# Designing a minibinder for the ATP synthase epsilon chain

The surface this binder covers is a patch of beta strands with an exposed backbone edge, nonpolar and aromatic side chains in the middle, and acidic loops around the rim. It belongs to the ATP synthase epsilon chain from Lachnospiraceae.

Target sequence: MNTFQLKITSSSGCFYDGPCESLILPTDDGAYGIQANHESMVIGICIGEMRFLNENGWQSVILGQGYARSEDNHVTLVVDSAERPEDIDENRARAAKQRAEERLAVQNSRKEYYRGKLAMTRAMTRLKVKEKKYL

Starting binder, 84 residues: DEAVEIIDELLRRLAAEPRARRDGRAFYLRVLFALEVFEQWRRTGRRLRFESRGVTVSGPITPAQLLAIAHRIIYDGPARVFFR

Modelled complex:
């Protein structure tokens, strides 16, 4: 029973942080499996179903886009969304999509929207890199 | 710090890129992906194996090559990067 630590982080916060025996990720090249002591890697995650195994059995999570990092027997996922299949509310999802489309059409010229988003990413990234240079 | 200068140059190029405007959240996450690759490349001796769309690059990676890899991660889709 070899385990690793799995952490799933989305825009809503931490979805899971705990032991894991086996992990199957949705990638553009198909399902990608991760076991304990996986080599160091970063891999892109596409929208789809992830499955992972712990003492409670196999569990399914619907992921948005993002990436996974494996290092030192820890696997961290950073995705735009993570939800259990049974918690998906189709009306809620449809309504959120409609609101996002309306905000993009109304609030911002495309130029101002992307400049603001990229500027924030740049600032956060510079702080993250400087904080990690001692590691 | 050379690492900070490489990242700053990447961000300057991305900020000027017109295509940055078309894909907000997914673009943001792909930038974070590239930055994780940069961090691990820096920490593991500036070597990696990059696989994307049937193309494989492996071995010592210069800062210029790393910027090209980051650009492919952000704009060209599927990628896998292994270290050491």
């Amino acid at each position: 029973m070899n385990t690793f630590q799995l952490k799933i982080t989305s825009s809503s916060g931490c979805f899971y942080d705990g032991p894991c025996e086996s992990l199957i990720l949705p990638t553009d090249d198909g399902a990608y499996g991760i076991q304990a002591n996986h080599e160091s890697m970063v891999i892109g995650i596409c929208i789809g179903e992830m499955r992972f195994l712990n003492e409670n059995g196999w569990q399914s999570v619907i992921l948005g886009q993002g990436y996974a990092r494996s290092e030192d027997n820890h696997v961290t996922l950073v995705v735009d969304s993570a939800e259990r299949p049974e918690d998906i509310d189709e009306n809620r999802a449809r309504a959120a999509k409609q609101r996002a489309e309306e905000r993009l059409a109304v609030q911002n010229s495309r130029k101002e929207y992307y400049r603001g988003k990229l500027a924030m990413t740049r600032a956060m990234t510079r702080l993250k890199v400087k904080e990690k240079k001692y590691l | 710090d050379e690492a900070v200068e490489i990242i700053d140059e990447l961000l300057r190029r991305l900020a000027a890129e017109p295509r940055a405007r078309r894909d907000g959240r997914a673009f943001y996450l792909r930038v974070l992906f590239a930055l994780e690759v940069f961090e691990q490349w820096r920490r593991t001796g500036r070597r990696l194996r990059f696989e994307s769309r049937g193309v494989t690059v492996s071995g010592p990676i210069t800062p210029a090559q790393l910027l090209a890899i980051a650009h492919r991660i952000i704009y060209d889709g599927p990628a896998r990067v292994f270290f050491r």

All structures and outcomes here are computed predictions, with no experiment behind them.

The binder's second helix lies across target V42, I43, G44 and Y67. Its third strand and tail follow the exposed edge, where binder A79, V81 and F83 make backbone hydrogen bonds to target G44, V42 and S40. Each design edits the best binder so far, called the template, and is compared with it.

## F83->I

Binder F83, the last residue, rests against target S40, M41 and V42. Does F83->I reduce affinity?

Yes, predicted affinity falls sharply. Isoleucine keeps the backbone bond to target S40 but loses the packing. The binder shifts, and its E36 loses a hydrogen bond to target Y67. A smaller, branched side chain probably cannot seat the tail as the ring does.

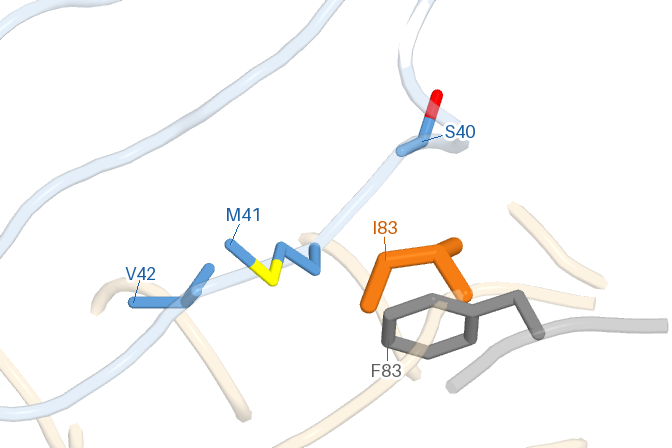
F83->I beside target S40, M41 and V42, with the old side chain gray, the new one orange and target residues blue. Here and below, any dashes link polar atoms that lie close in one sampled model; the text goes by what most predictions agree on, which may be fewer bonds.

## A64->E, F82->R and F83->I

Binder A64, in the third helix, has no steady contact, while F82 touches target E39 and M41, and F83 covers target S40 to V42. What would you expect from A64->E, F82->R and F83->I together?

Expect much weaker binding. The binder cannot be placed with confidence, so its contacts are unknown. F83->I may be enough to explain the loss.

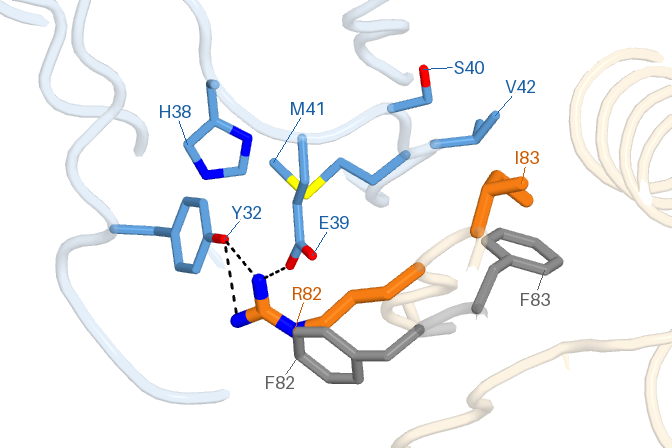
F82->R and F83->I, with target Y32 and H38 through V42.

## E36->D, A64->E and F82->R

Binder E36, in the second helix, touches target V42, hydrogen-bonds to Y67 and forms salt bridges with R69 and K132. Is E36->D, joined by A64->E and F82->R, an improvement or a regression?

A predicted regression. The shorter aspartate keeps target Y67 and R69 but loses V42 and K132, while binder R82 pairs with target E39 in a shifted pose. This design alone cannot assign the blame.

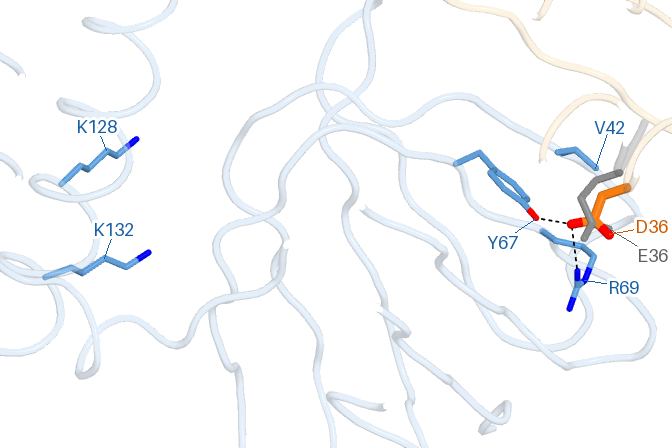
E36->D, with target V42, Y67, R69 and K132.

## R80->T

Binder R80, in the third strand, forms a salt bridge with target D29 and lies along Y32 and I43. Does R80->T weaken or strengthen the grip?

It greatly weakens the modelled grip. Threonine touches only target I43. Although it generally suits strands, it probably lacks the reach and charge to engage the tyrosine and the acidic loop.

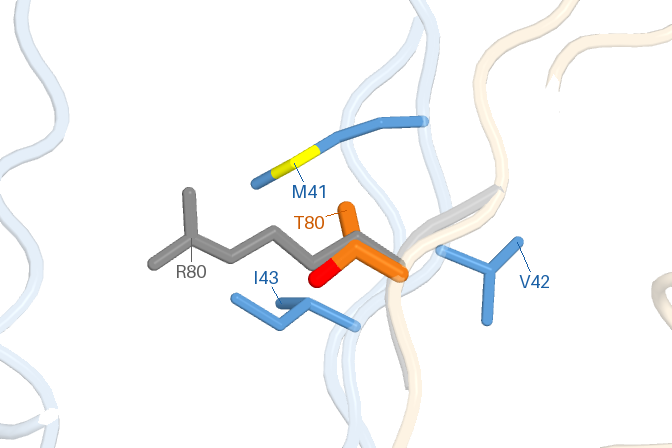
R80->T near target M41, V42 and I43, with the old binder laid onto the new pose.

## L11->I, L32->F and R49->K

Binder L11 in the first helix touches target R122, L32 in the second touches target Y67, and R49 in the first strand pairs with target E39. Are L11->I, L32->F and R49->K an upgrade?

No, the prediction is a sideways move. The pose shifts, isoleucine keeps its partner, and phenylalanine adds target Y114, K117 and L118, but lysine loses the salt bridge. Gains and losses may cancel, or may all matter little.

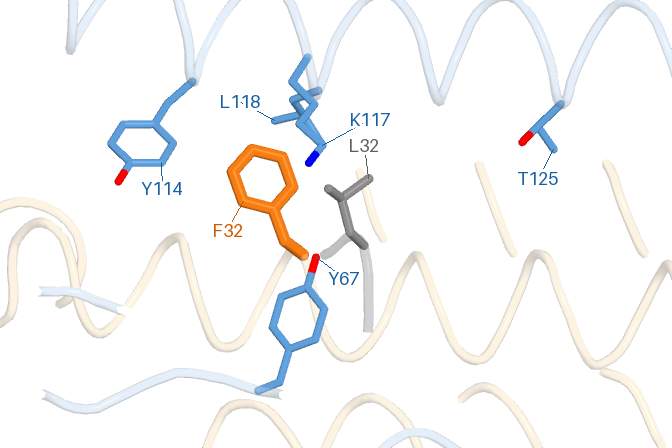
L32->F, with target Y67, Y114, K117 and L118.

## P18->A, A64->E and L67->Q

Binder P18 in the first helix and A64 and L67 in the third have no steady target contact. With P18->A, A64->E and L67->Q, does the binder hold on any differently?

Yes, it is predicted to hold better, and all three edits enter the template. Binder Q67 meets target M120 and M124, and the shifted first helix reaches target A123, L127 and K130. Binder E64 sits near the like charge of target E131. Removing proline may steady the helix, and glutamine may add useful packing, but neither effect is isolated.

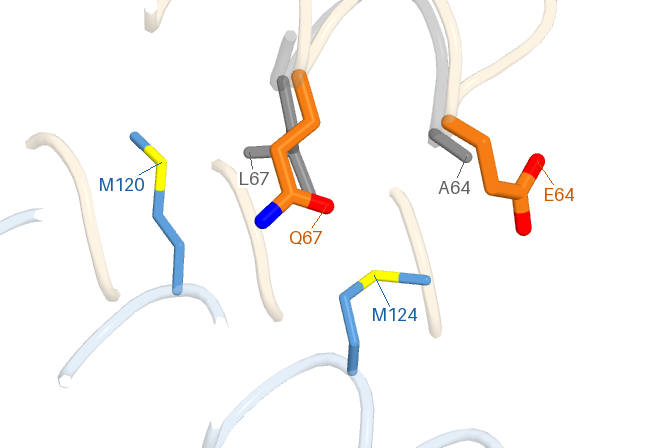
L67->Q and A64->E near target M120 and M124, with the old binder laid onto the new pose.

## P78->K

Binder P78, in the loop before the third strand, touches target D28. Does P78->K reduce affinity?

No, predicted affinity stays about level, and the template keeps proline. Lysine still touches target D28 but forms no salt bridge, while the first helix's contacts rearrange. An opposite charge nearby apparently does not guarantee a gain.

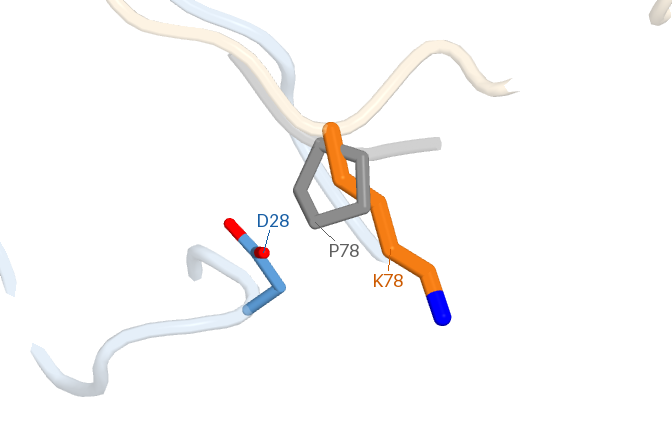
P78->K beside target D28, with the old binder superimposed on the new pose.

## R43->A

Binder R43, in the second helix, forms a salt bridge with target E71. What would you expect from R43->A?

Expect roughly unchanged binding, so the template stands. Alanine makes no steady contact. The bridge probably contributes little, as is common where water competes for both charges.

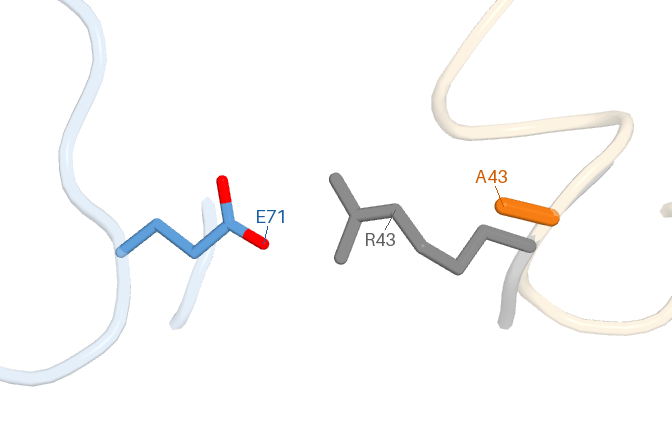
R43->A, with target E71.

## E2->D, Y75->F and F82->S

Binder E2 in the first helix pairs with target K130. Binder Y75 in the third touches target Y113 and hydrogen-bonds to the G116 backbone, and binder F82 covers target E39 and M41. Are E2->D, Y75->F and F82->S an improvement or a regression?

Neither; they are predicted to perform on par and are not kept. Aspartate only grazes target K128, and serine only brushes target E39 to M41. As the pose shifts, binder F75 settles against target Y114, R115 and L118, and binder L14 and E17 also reach Y114. That packing may offset the lost ring at position 82.

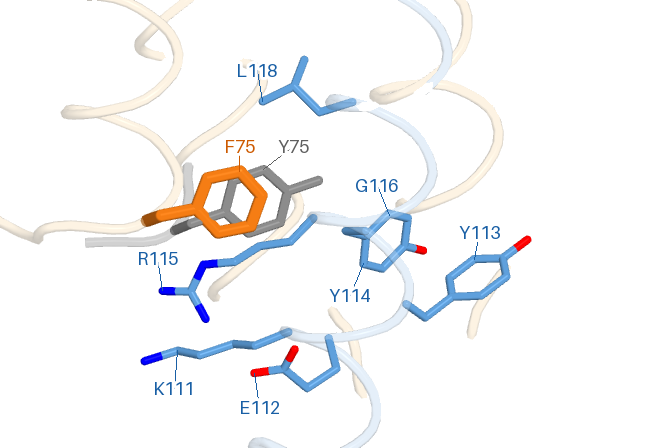
Y75->F, with target Y113, Y114, R115, G116 and L118.

## F82->R

The ring of binder F82, in the third strand, lies over target E39 and M41. Does F82->R alone weaken or strengthen the grip?

It weakens the predicted grip. Arginine keeps both neighbors and adds a salt bridge to target E39, but the binder shifts and loses first-helix contacts. The charge pair seems a poor trade for a ring against methionine.

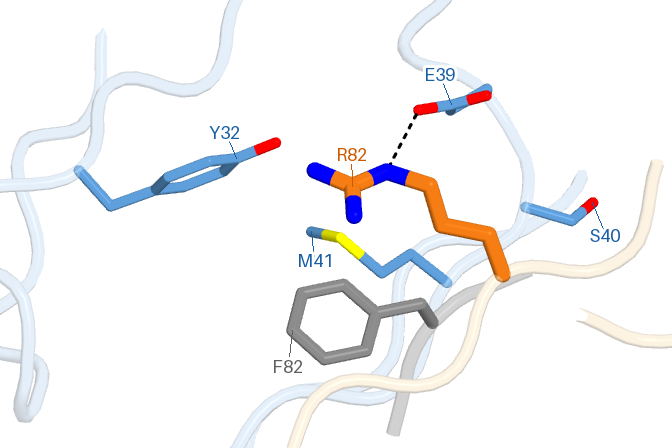
F82->R, with target Y32, E39, S40 and M41.

## F83->H

In this template, binder F83 bonds to the backbone of target S40 and nestles against S40 and M41. If we swap in F83->H, does the binder hold on any differently?

Yes, its modelled hold is far weaker. Histidine only skims target S40, the backbone bond disappears, and the shifted second helix loses its hydrogen bond to target Y67. As with isoleucine, the likely problem is the absence of a large, flat, nonpolar side chain.

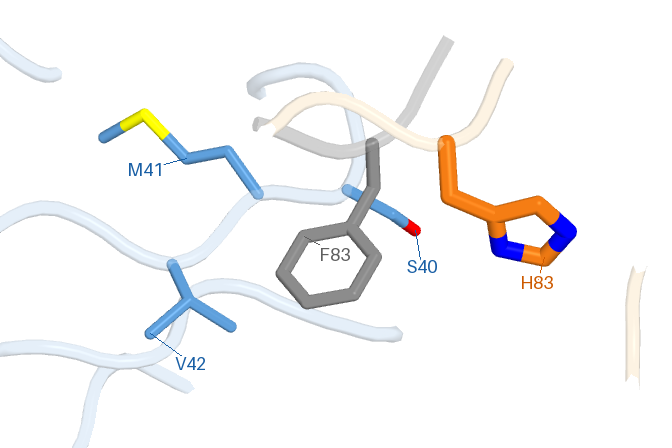
F83->H, with target S40, M41 and V42.

## F27->L

Binder F27, in the second helix, leans on target E112. Is F27->L an upgrade?

Yes, it is a predicted upgrade, and it joins the template. Leucine has no steady target contact, and the pose shifts. Binder R21 leaves the like charge of target R115, which may help, but packing is lost too, so the contacts do not clearly explain the gain.

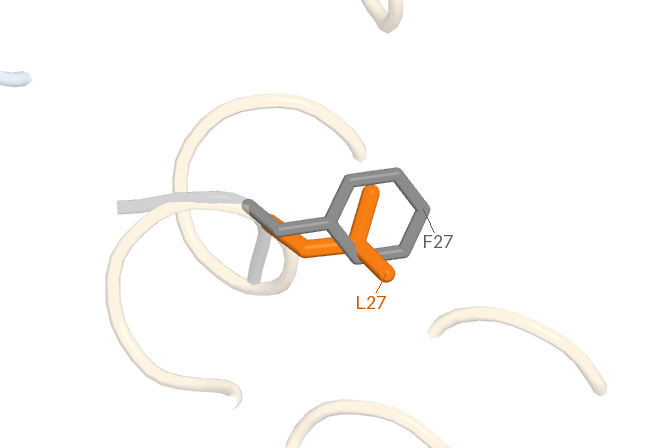
F27->L, with the old binder laid onto the new pose and no target residue close enough to draw.

## F82->R with L27 in place

Binder F82 still sits against target E39 and M41. Does F82->R reduce affinity in the new template?

Yes, predicted affinity drops again. The salt bridge to target E39 forms, this time without a shift in pose, which suggests that the cost lies in replacing the ring itself.

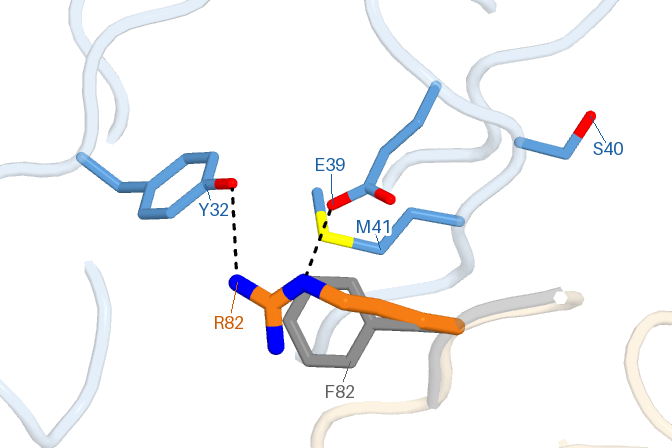
F82->R near target Y32, E39, S40 and M41, with the old binder overlaid on the new pose.

## L29->I, A68->E and F82->R

Binder L29 in the second helix touches target V79 and D80, A68 in the third has no steady partner, and F82 covers target E39 and M41. What would you expect from L29->I, A68->E and F82->R?

Expect weaker binding. Isoleucine adds target G66, glutamate pairs with target K117 and arginine with target E39, but binder F83 loses its backbone bond. The added salt bridges apparently fail to make up for F82->R.

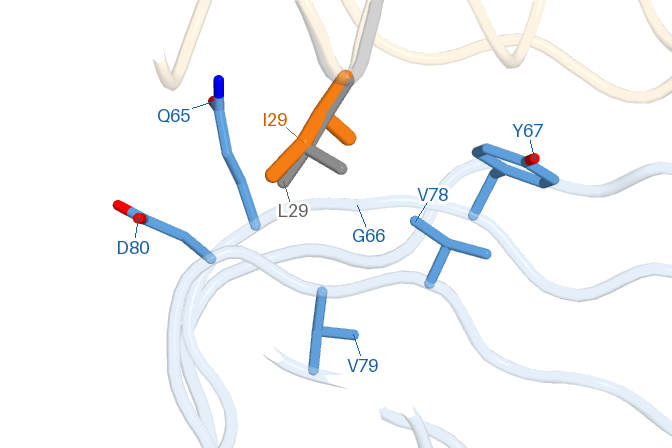
L29->I near target G66, V79 and D80, with the old binder laid onto the new pose.

## L29->I

Binder L29 lies against target V79 and D80. Is L29->I by itself an improvement or a regression?

Neither; its computed binding is on par, and leucine stays. Isoleucine touches target G66, Y67 and D80, so either nonpolar shape seems to fit. This points to the other edits for the previous loss.

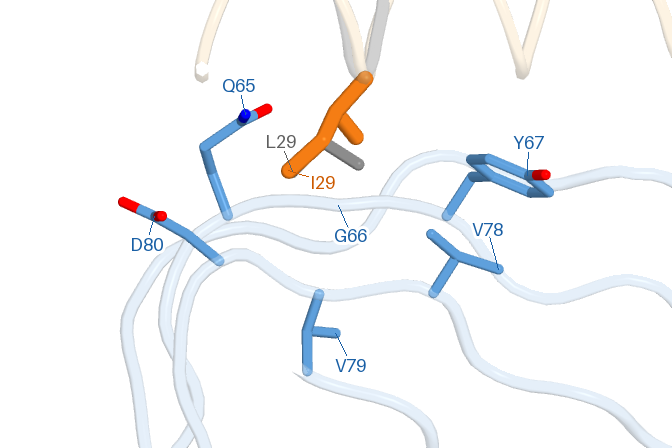
L29->I near target G66, Y67, V79 and D80, with the old binder overlaid on the new pose.

## A26->Q, P78->G and F83->H

Binder A26 in the second helix just reaches target Q65, P78 touches target D28, and F83 holds target S40 and M41. Do A26->Q, P78->G and F83->H weaken or strengthen the grip?

They weaken the predicted grip. Glutamine rests against target Q65 and glycine's backbone bonds to target D28, but histidine again loses the tail's backbone bond. The loss is milder than with F83->H alone, so the other edits may compensate, although the template also differs.

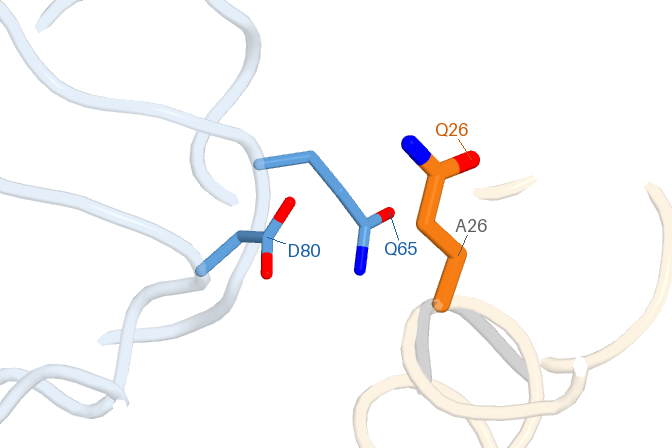
A26->Q near target Q65 and D80, with the old binder superimposed on the new pose.

## L32->M, F33->Y and F82->A

In the second helix, binder L32 touches target Y67, and F33 spans target V42, I43, G44 and Y67. Binder F82 covers target E39 and M41. Are L32->M, F33->Y and F82->A an upgrade?

No, they are a large predicted downgrade. Methionine and alanine make only glancing contact. Tyrosine keeps the ring's neighbors and bonds to the target G44 backbone, but binder E36 loses its bond to target Y67. Thinner packing or an awkwardly buried hydroxyl could be responsible.

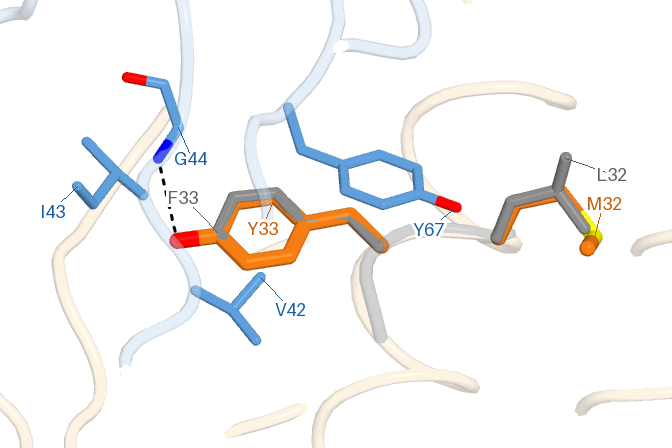
F33->Y and L32->M near target V42, I43, G44 and Y67, with the old binder laid onto the new pose.

## F82->A

Binder F82 reaches both target E39 and M41. With only F82->A, does the binder hold on any differently?

Yes, it is predicted to lose some hold. Alanine retains only target M41, probably covering too little surface. The previous design fares worse still, suggesting that L32->M, F33->Y or both add a cost.

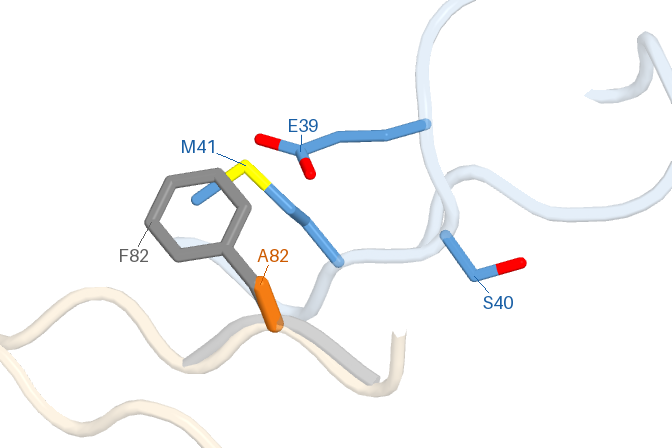
F82->A near target E39, S40 and M41, with the old binder overlaid on the new pose.

## Which design comes out best?

The template carrying P18->A, F27->L, A64->E and L67->Q does. It is predicted to bind far better than the start, with a confidently modelled interface.

Final sequence: DEAVEIIDELLRRLAAEARARRDGRALYLRVLFALEVFEQWRRTGRRLRFESRGVTVSGPITPEQLQAIAHRIIYDGPARVFFR

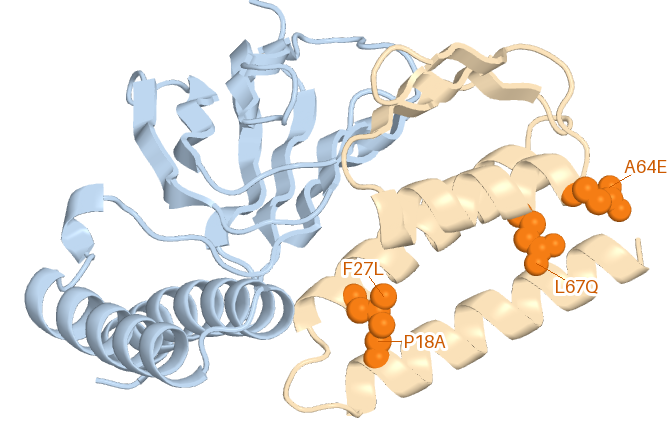
The final complex, with the target pale blue, the binder pale orange and side chains that differ from the start as orange spheres.

## What does this target want from a binder?

The predictions favor a strand paired with the backbone of target S40, V42 and G44. Along it, they favor phenylalanine at binder position 83 and a long arginine at 80, which in the final design lies against target Y32 and I43 and hydrogen-bonds to T27. Phenylalanine is also preferred at binder position 82, where serine breaks even only alongside other edits.

Next to the strand, the favored designs keep binder L32, F33 and V37 as a nonpolar face over target V42 and Y67, with acidic E36 engaging target Y67 and R69. None of these helix positions is tested alone. Binder positions 29, 43 and 78 tolerate the substitutions tried, and the gains come from helix edits outside the central interface.

The predictions argue against isoleucine or histidine at binder position 83, threonine at 80, and arginine or alanine at 82. They favor preserving aromatic packing and backbone pairing over trading either for an extra salt bridge.